The target is an XRE family transcriptional regulator from Campylobacter.

Target sequence: MEMIEFEEVLKKTELTKRDFSGLTGVAYQTIINWGSTNKIPPWVSSWLQNYIKSKSYERVKNEVLDIEGIKGD

Starting nanobody, numbered sequentially along the chain: QVQLVESGGGLVQAGGSLRLSCAASGSTFIILEMGWYRQAPGKQREVVATSSIFGRTKYADSVKGRFTISRDNDKNTVDLQMNNLKPEDTADYYCRAEYLTSSARIEDYWGQGTQVTVSS

Every structure and binding effect described here is computed, not measured.

Problem: The binder's Leu32 (CDR1) packs against target Lys12 and Ile52, and its Leu100 (CDR3) against Val9. Is predicted binding preserved, improved, or reduced following leucine 32 to serine and leucine 100 to alanine?

Solution: Greatly reduced, with no reliable pose. Both substitutions shorten hydrophobic side chains, probably leaving gaps against the target's helices. The starting design remains the baseline.

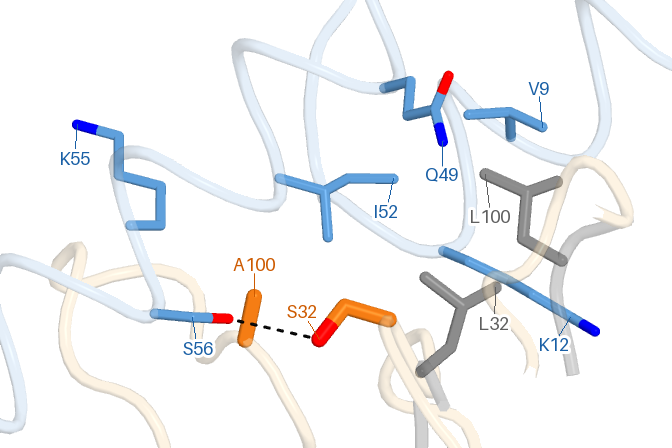
Leucine 32 to serine and leucine 100 to alanine near target Val9, Lys12 and Ile52, with old side chains gray, new ones orange and target residues blue. Throughout, dashed lines are the polar contacts of just the one model drawn; a bond that most other predictions lack is treated as absent in the text.

Problem: Binder Ser52 (CDR2) has no steady contact, and Ser103 (CDR3) grazes target Ser45. Determine whether predicted binding rises after serine 52 to asparagine and serine 103 to glycine.

Solution: No, it stays about flat, and the baseline stands. Asn52 only brushes target Glu14, and Gly103 brushes Glu5 and Ser45, so both seem peripheral.

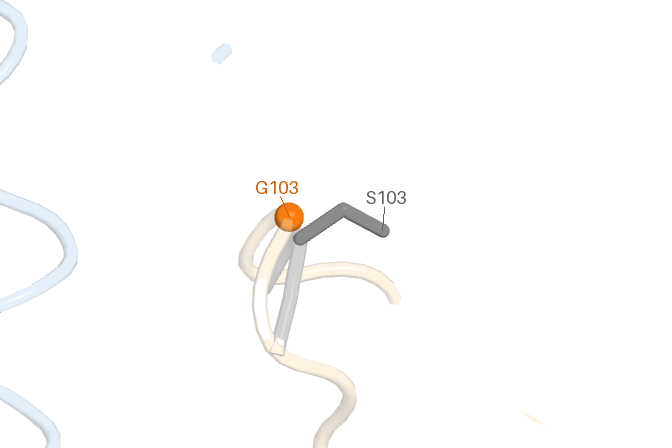
Serine 103 to glycine, with no target residue close enough to draw.

Problem: Binder Ile30 (CDR1) rests on target Gln49, Ile52 and Lys53, and Leu32 on Lys12 and Ile52. Would you expect isoleucine 30 to aspartate and leucine 32 to asparagine to help engagement?

Solution: No, they should hinder it severely, and no convincing complex emerges. Two polar groups likely make poor cover for the target's hydrophobic Ile52.

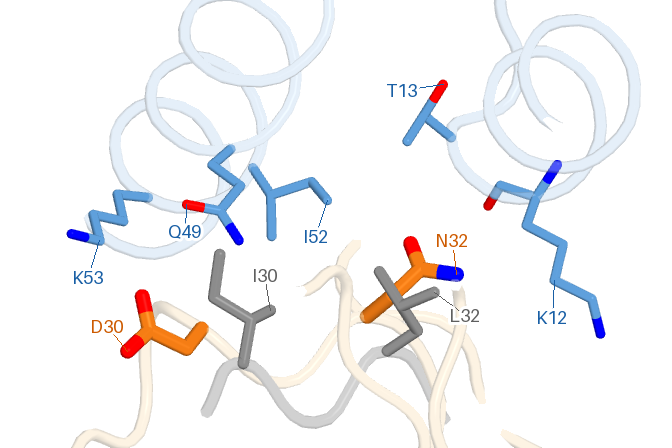
Isoleucine 30 to aspartate and leucine 32 to asparagine near target Lys12, Gln49, Ile52 and Lys53.

Problem: Binder Glu33 (CDR1) lightly touches target Lys12, and Gly55 (CDR2) grazes Arg59. How does binding fare after glutamate 33 to arginine and glycine 55 to arginine?

Solution: It is predicted to drop sharply, with no dependable pose. Each arginine brings positive charge toward a positive target residue, so repulsion is plausible.

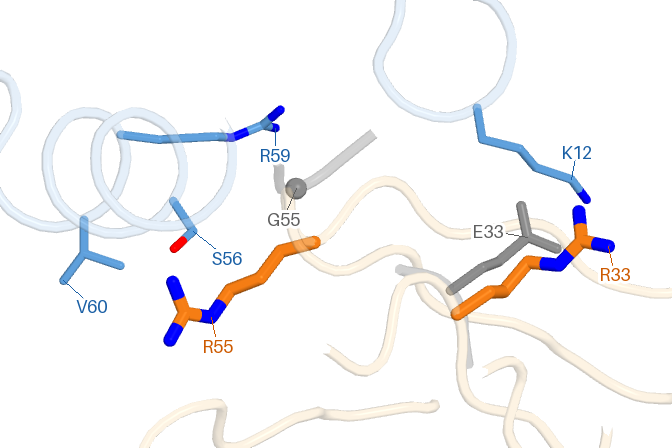
Glycine 55 to arginine and glutamate 33 to arginine near target Lys12 and Arg59.

Problem: Binder Arg105 (CDR3) just reaches target Glu5. Does binding rise with arginine 105 to isoleucine, alongside glutamate 33 to arginine beside target Lys12?

Solution: No, predicted binding falls steeply and the pose is uncertain. The charge reversal at 33, shared with the previous variant, is the natural suspect, though it is not tested alone.

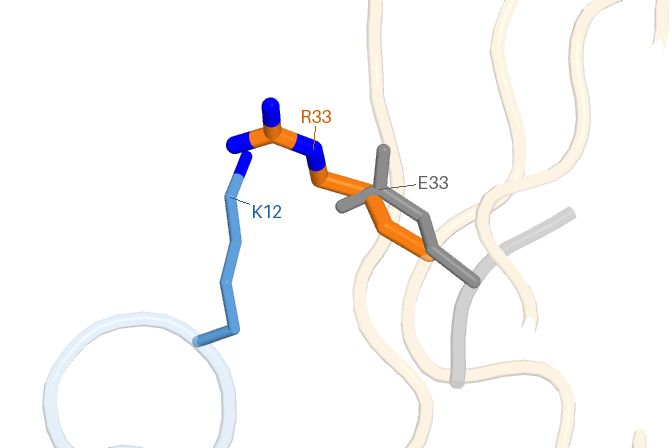
Glutamate 33 to arginine beside target Lys12.

Problem: Binder Ile53 (CDR2) packs against target Ile52 and Ser56, and Ile106 (CDR3) against Glu8 and Val9. Should isoleucine 53 to leucine and isoleucine 106 to valine help?

Solution: No, they are expected to hurt badly, leaving no credible pose. Leucine moves a branch point and valine removes a carbon, so shape may matter here as much as hydrophobicity.

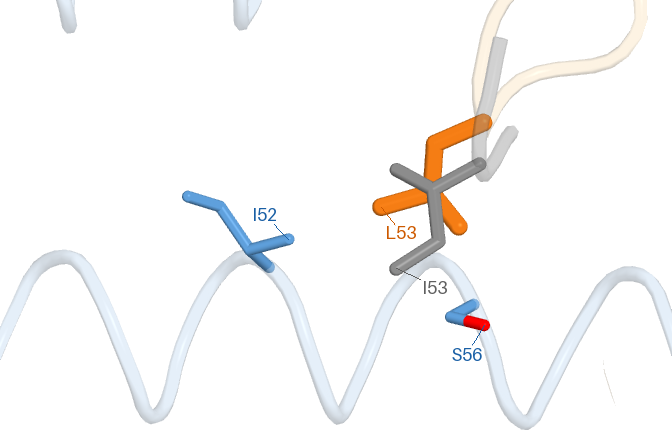
Isoleucine 53 to leucine near target Ile52 and Ser56.

Problem: Neither Ser52 nor Asp108 (CDR3) of the binder makes steady target contact. What do serine 52 to asparagine and aspartate 108 to alanine do to binding?

Solution: Predicted binding is preserved, and the baseline stays. Asn52 hydrogen-bonds to target Glu14, while Ala108 remains out of contact. CDR3 gains contacts with target Gln49 and Ser45, but binder Phe54 leaves target Ile52, so the changes may cancel.

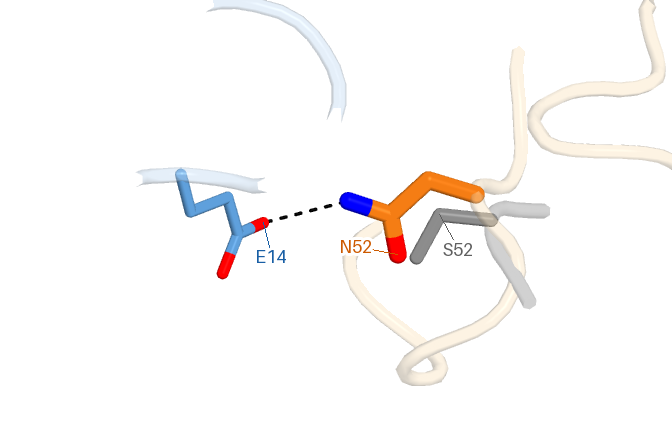
Serine 52 to asparagine beside target Glu14.

Problem: Binder Phe54 (CDR2) lies against target Thr13, Glu14, Ile52 and Lys55, while Ser103 grazes Ser45. Determine whether binding rises after phenylalanine 54 to valine and serine 103 to asparagine.

Solution: Yes, it rises in the prediction, and this variant becomes the baseline. Val54 keeps only target Thr13 and Glu14, and Asn103 has no steady partner. Binder Glu33 now packs against Lys12, although Ile53 loses Ser56 and Ser102 loses its backbone hydrogen bond to Gln49. Removing the bulky ring may let the binder settle differently, but neither substitution is isolated.

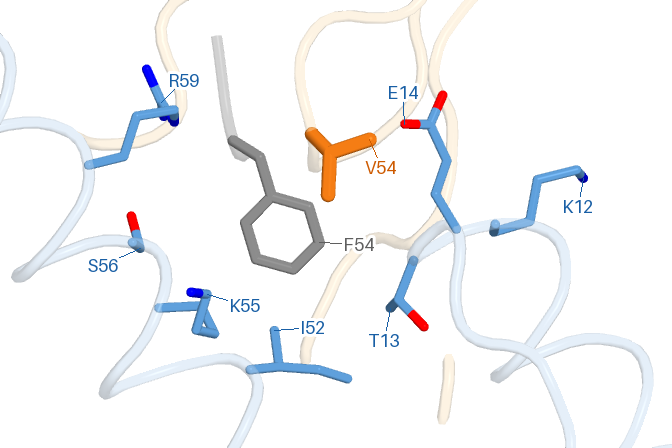
Phenylalanine 54 to valine near target Thr13, Glu14, Ile52 and Lys55.

Problem: Binder Glu33 forms a salt bridge with target Lys12, and Arg56 (CDR2) forms one with Glu14. Would you expect glutamate 33 to asparagine and arginine 56 to glycine to help?

Solution: No, they should hinder engagement greatly, and no reliable pose is found. Neither neutral replacement can form a salt bridge, which likely explains the loss.

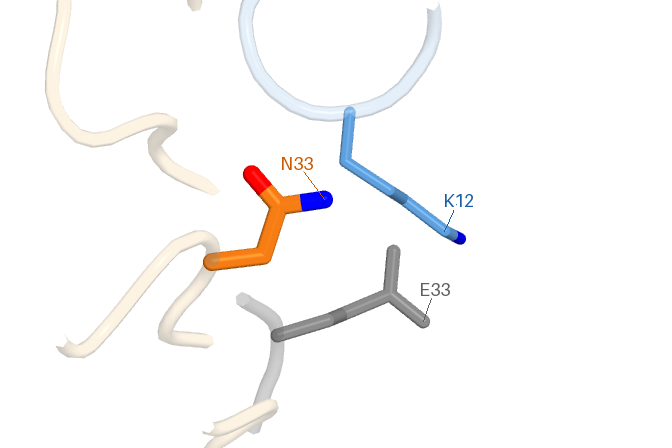
Glutamate 33 to asparagine beside target Lys12.

Problem: Binder Ile53 now only brushes target Lys12, Thr13 and Ile52. Binder Glu98 (CDR3) bridges to Lys12 but sits against the like-charged Glu8. Is binding preserved, improved, or reduced following isoleucine 53 to threonine and glutamate 98 to aspartate?

Solution: Reduced, the prediction says. Thr53 packs against target Ile52 and hydrogen-bonds to Ser56 and, through backbone, Arg59. Asp98 keeps the salt bridge. However, binder Arg71 approaches target Arg59 and binder Arg96 approaches Lys12, and these repulsions may outweigh the new bonds.

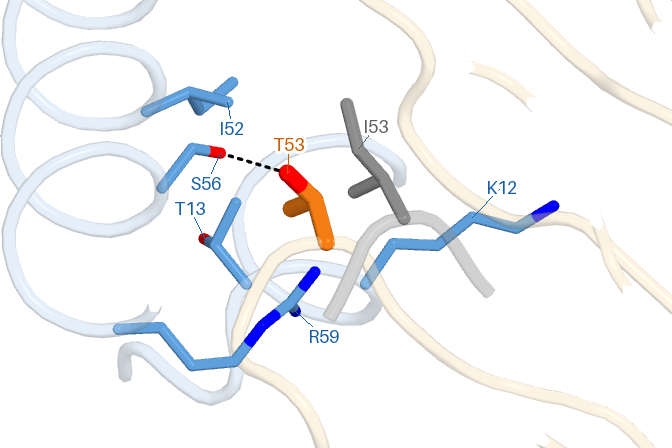
Isoleucine 53 to threonine near target Ile52, Ser56 and Arg59.

Problem: Binder Leu32 packs against target Lys12, which Ser52 also grazes. Does binding rise after leucine 32 to valine and serine 52 to arginine?

Solution: No, it is predicted to plunge, with no trustworthy pose. Valine may lack leucine's reach, and arginine adds bulk and positive charge beside the lysine.

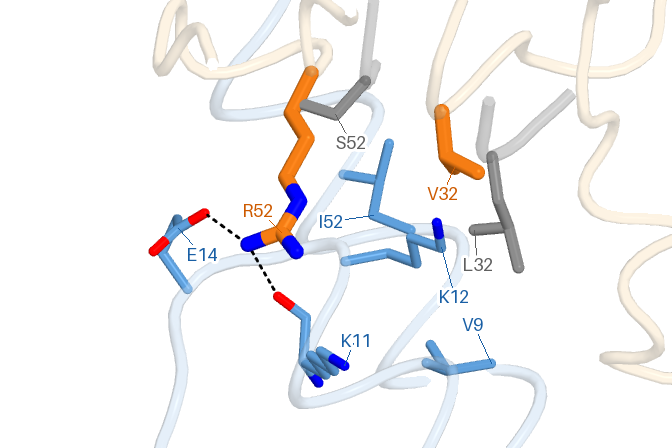
Serine 52 to arginine and leucine 32 to valine near target Val9, Lys12, Glu14 and Ile52.

Problem: Take the same two binder residues flanking target Lys12. Should leucine 32 to tyrosine and serine 52 to aspartate help?

Solution: No, modelled engagement suffers heavily and no pose is convincing. Aspartate could complement Lys12, but target Glu14 is also nearby, and tyrosine may not fit leucine's space.

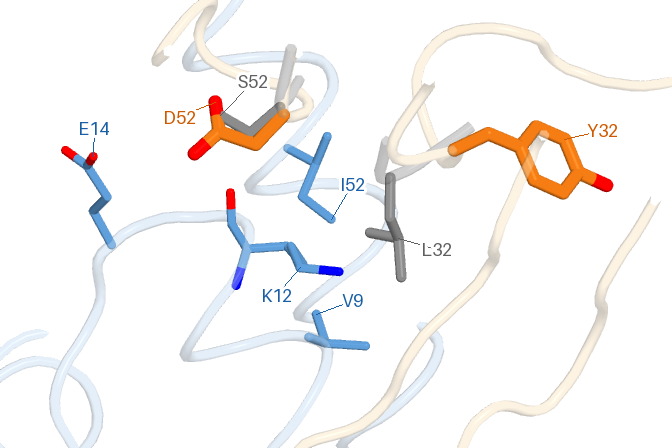
Leucine 32 to tyrosine and serine 52 to aspartate, overlaid on the baseline's pose near target Lys12, Glu14 and Ile52.

Problem: Binder Arg56 pairs with target Glu14, and Arg105 skims Glu5. How does binding respond to arginine 56 to proline and arginine 105 to lysine?

Solution: It is much reduced in the prediction, with no settled pose. Lysine keeps its charge, so proline seems the likelier cause, removing a salt bridge and constraining the backbone.

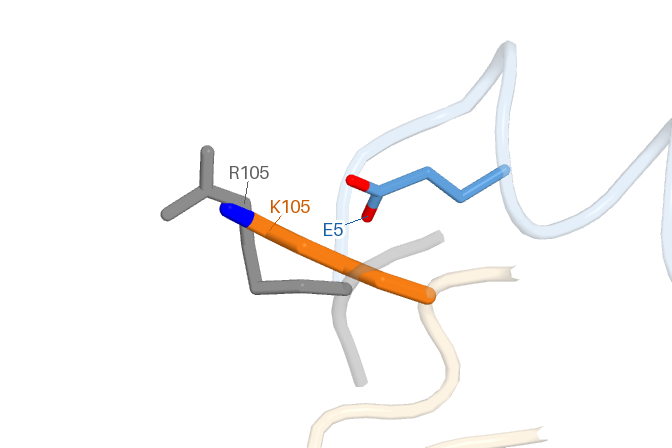
Arginine 105 to lysine beside target Glu5.

Problem: Binder Leu32 and Glu98 both meet target Lys12, and Glu98 also touches Glu8. Determine whether binding rises after leucine 32 to phenylalanine and glutamate 98 to tyrosine.

Solution: No, predicted binding falls sharply, without a reliable pose. Two rings probably crowd Lys12, and tyrosine forfeits a salt bridge.

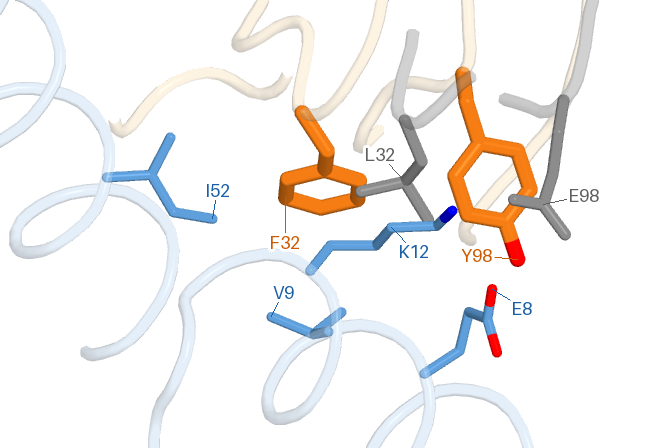
Leucine 32 to phenylalanine and glutamate 98 to tyrosine near target Glu8, Val9, Lys12 and Ile52.

Problem: Binder Glu33 pairs with target Lys12, and Ala104 (CDR3) rests on Met1. Would you expect glutamate 33 to lysine and alanine 104 to tryptophan to help?

Solution: No, they should be very damaging, and no credible complex forms in the model. Lysine would face another lysine, and tryptophan may be too large for its site.

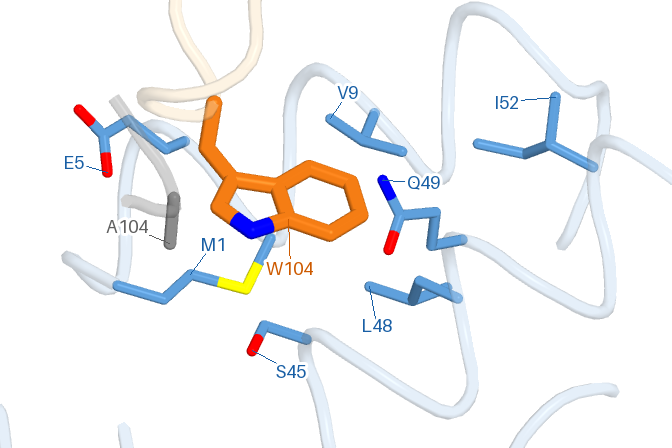
Alanine 104 to tryptophan near target Met1, Val9, Ser45 and Leu48.

Problem: Binder Ile53 brushes target Lys12, Thr13 and Ile52, while Ala104 packs against Met1. Is binding preserved, improved, or reduced following isoleucine 53 to valine and alanine 104 to glycine?

Solution: Predicted binding improves, making this variant the baseline. Val53 keeps the same light contacts, and Gly104 trades Met1 packing for a backbone hydrogen bond to target Ser45. Glycine may let the loop approach more closely, though valine could also contribute.

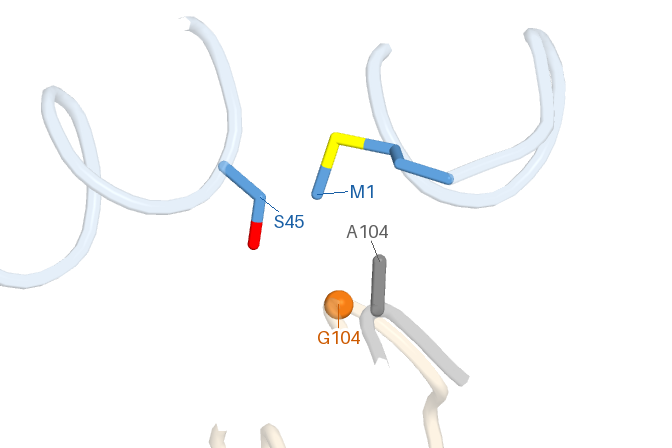
Alanine 104 to glycine near target Met1 and Ser45.

Problem: Binder Phe29 (CDR1) has no steady contact, while Ile30 packs against target Gln49, Ile52 and Lys53. Does binding rise after phenylalanine 29 to aspartate and isoleucine 30 to proline?

Solution: Yes, it is predicted to rise, and both substitutions join the baseline. Asp29 hydrogen-bonds to target Gln49, and Pro30 keeps all of isoleucine's partners, perhaps while stiffening the loop. Binder Leu32 regains target Ile52, and Val53 and Asn73 pack against Ser56. These gains apparently outweigh the backbone hydrogen bonds lost from binder Thr101 and Gly104.

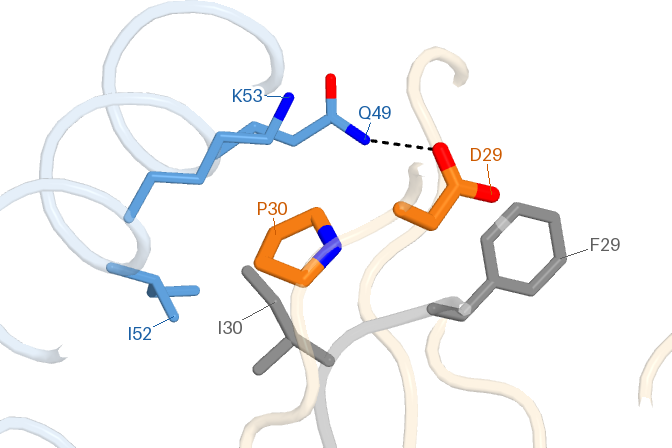
Isoleucine 30 to proline and phenylalanine 29 to aspartate near target Gln49, Ile52 and Lys53.

Problem: Binder Thr28 (CDR1) makes a backbone hydrogen bond to target Lys53, and Asn103 grazes Met1 and Ser45. Should threonine 28 to leucine and asparagine 103 to serine help?

Solution: No, predicted engagement seems unaffected, so the baseline stands. Leu28 merely brushes Lys53 and Ser103 keeps the same faint contacts, suggesting that neither side chain is critical.

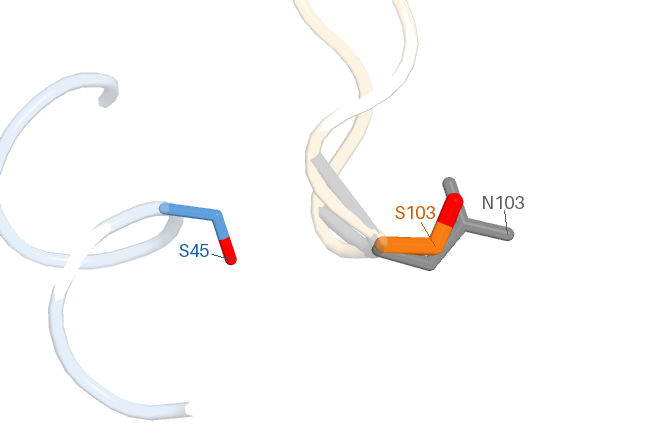
Asparagine 103 to serine beside target Ser45.

The best design overall carries Asp29, Pro30, Val53, Val54, Asn103 and Gly104. It has a confidently modelled interface and is predicted to bind far better than the start.

Final sequence: QVQLVESGGGLVQAGGSLRLSCAASGSTDPILEMGWYRQAPGKQREVVATSSVVGRTKYADSVKGRFTISRDNDKNTVDLQMNNLKPEDTADYYCRAEYLTSNGRIEDYWGQGTQVTVSS

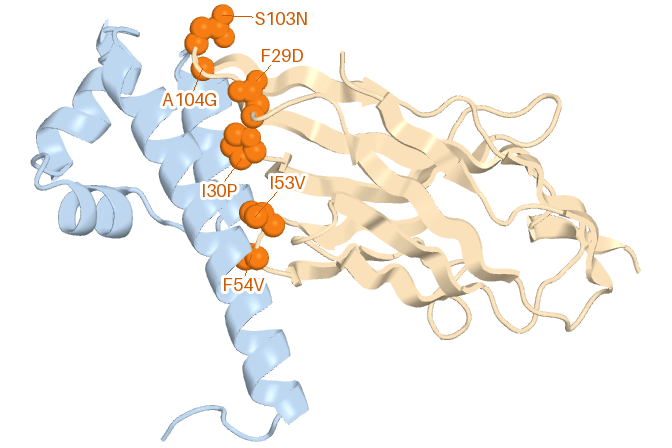
The final complex, with the target pale blue, the binder pale orange and side chains that differ from the start as orange spheres.

Because substitutions come in pairs, lessons about single positions are inferences. The predictions favor closely fitted nonpolar side chains on the target's helices: binder Pro30 and Leu32 around target Ile52, Leu100 across Met1, Val9, Leu48, Gln49 and Ile52, and Ile106 against Glu5, Glu8 and Val9. Leucine seems especially important at 32, where every replacement, whether smaller, polar or aromatic, belongs to a much poorer variant.

They also favor complementary charges, with binder Glu33 and Glu98 on target Lys12 and binder Arg56 on Glu14. Around these, compact residues do well: valines at 53 and 54, glycine at 104, and an aspartate at 29 that can hydrogen-bond to target Gln49. Binder position 103 tolerates several small residues. The predictions argue against breaking the salt bridges, adding positive charge near target Lys12 or Arg59, and placing aromatic rings at binder positions 32, 98 or 104.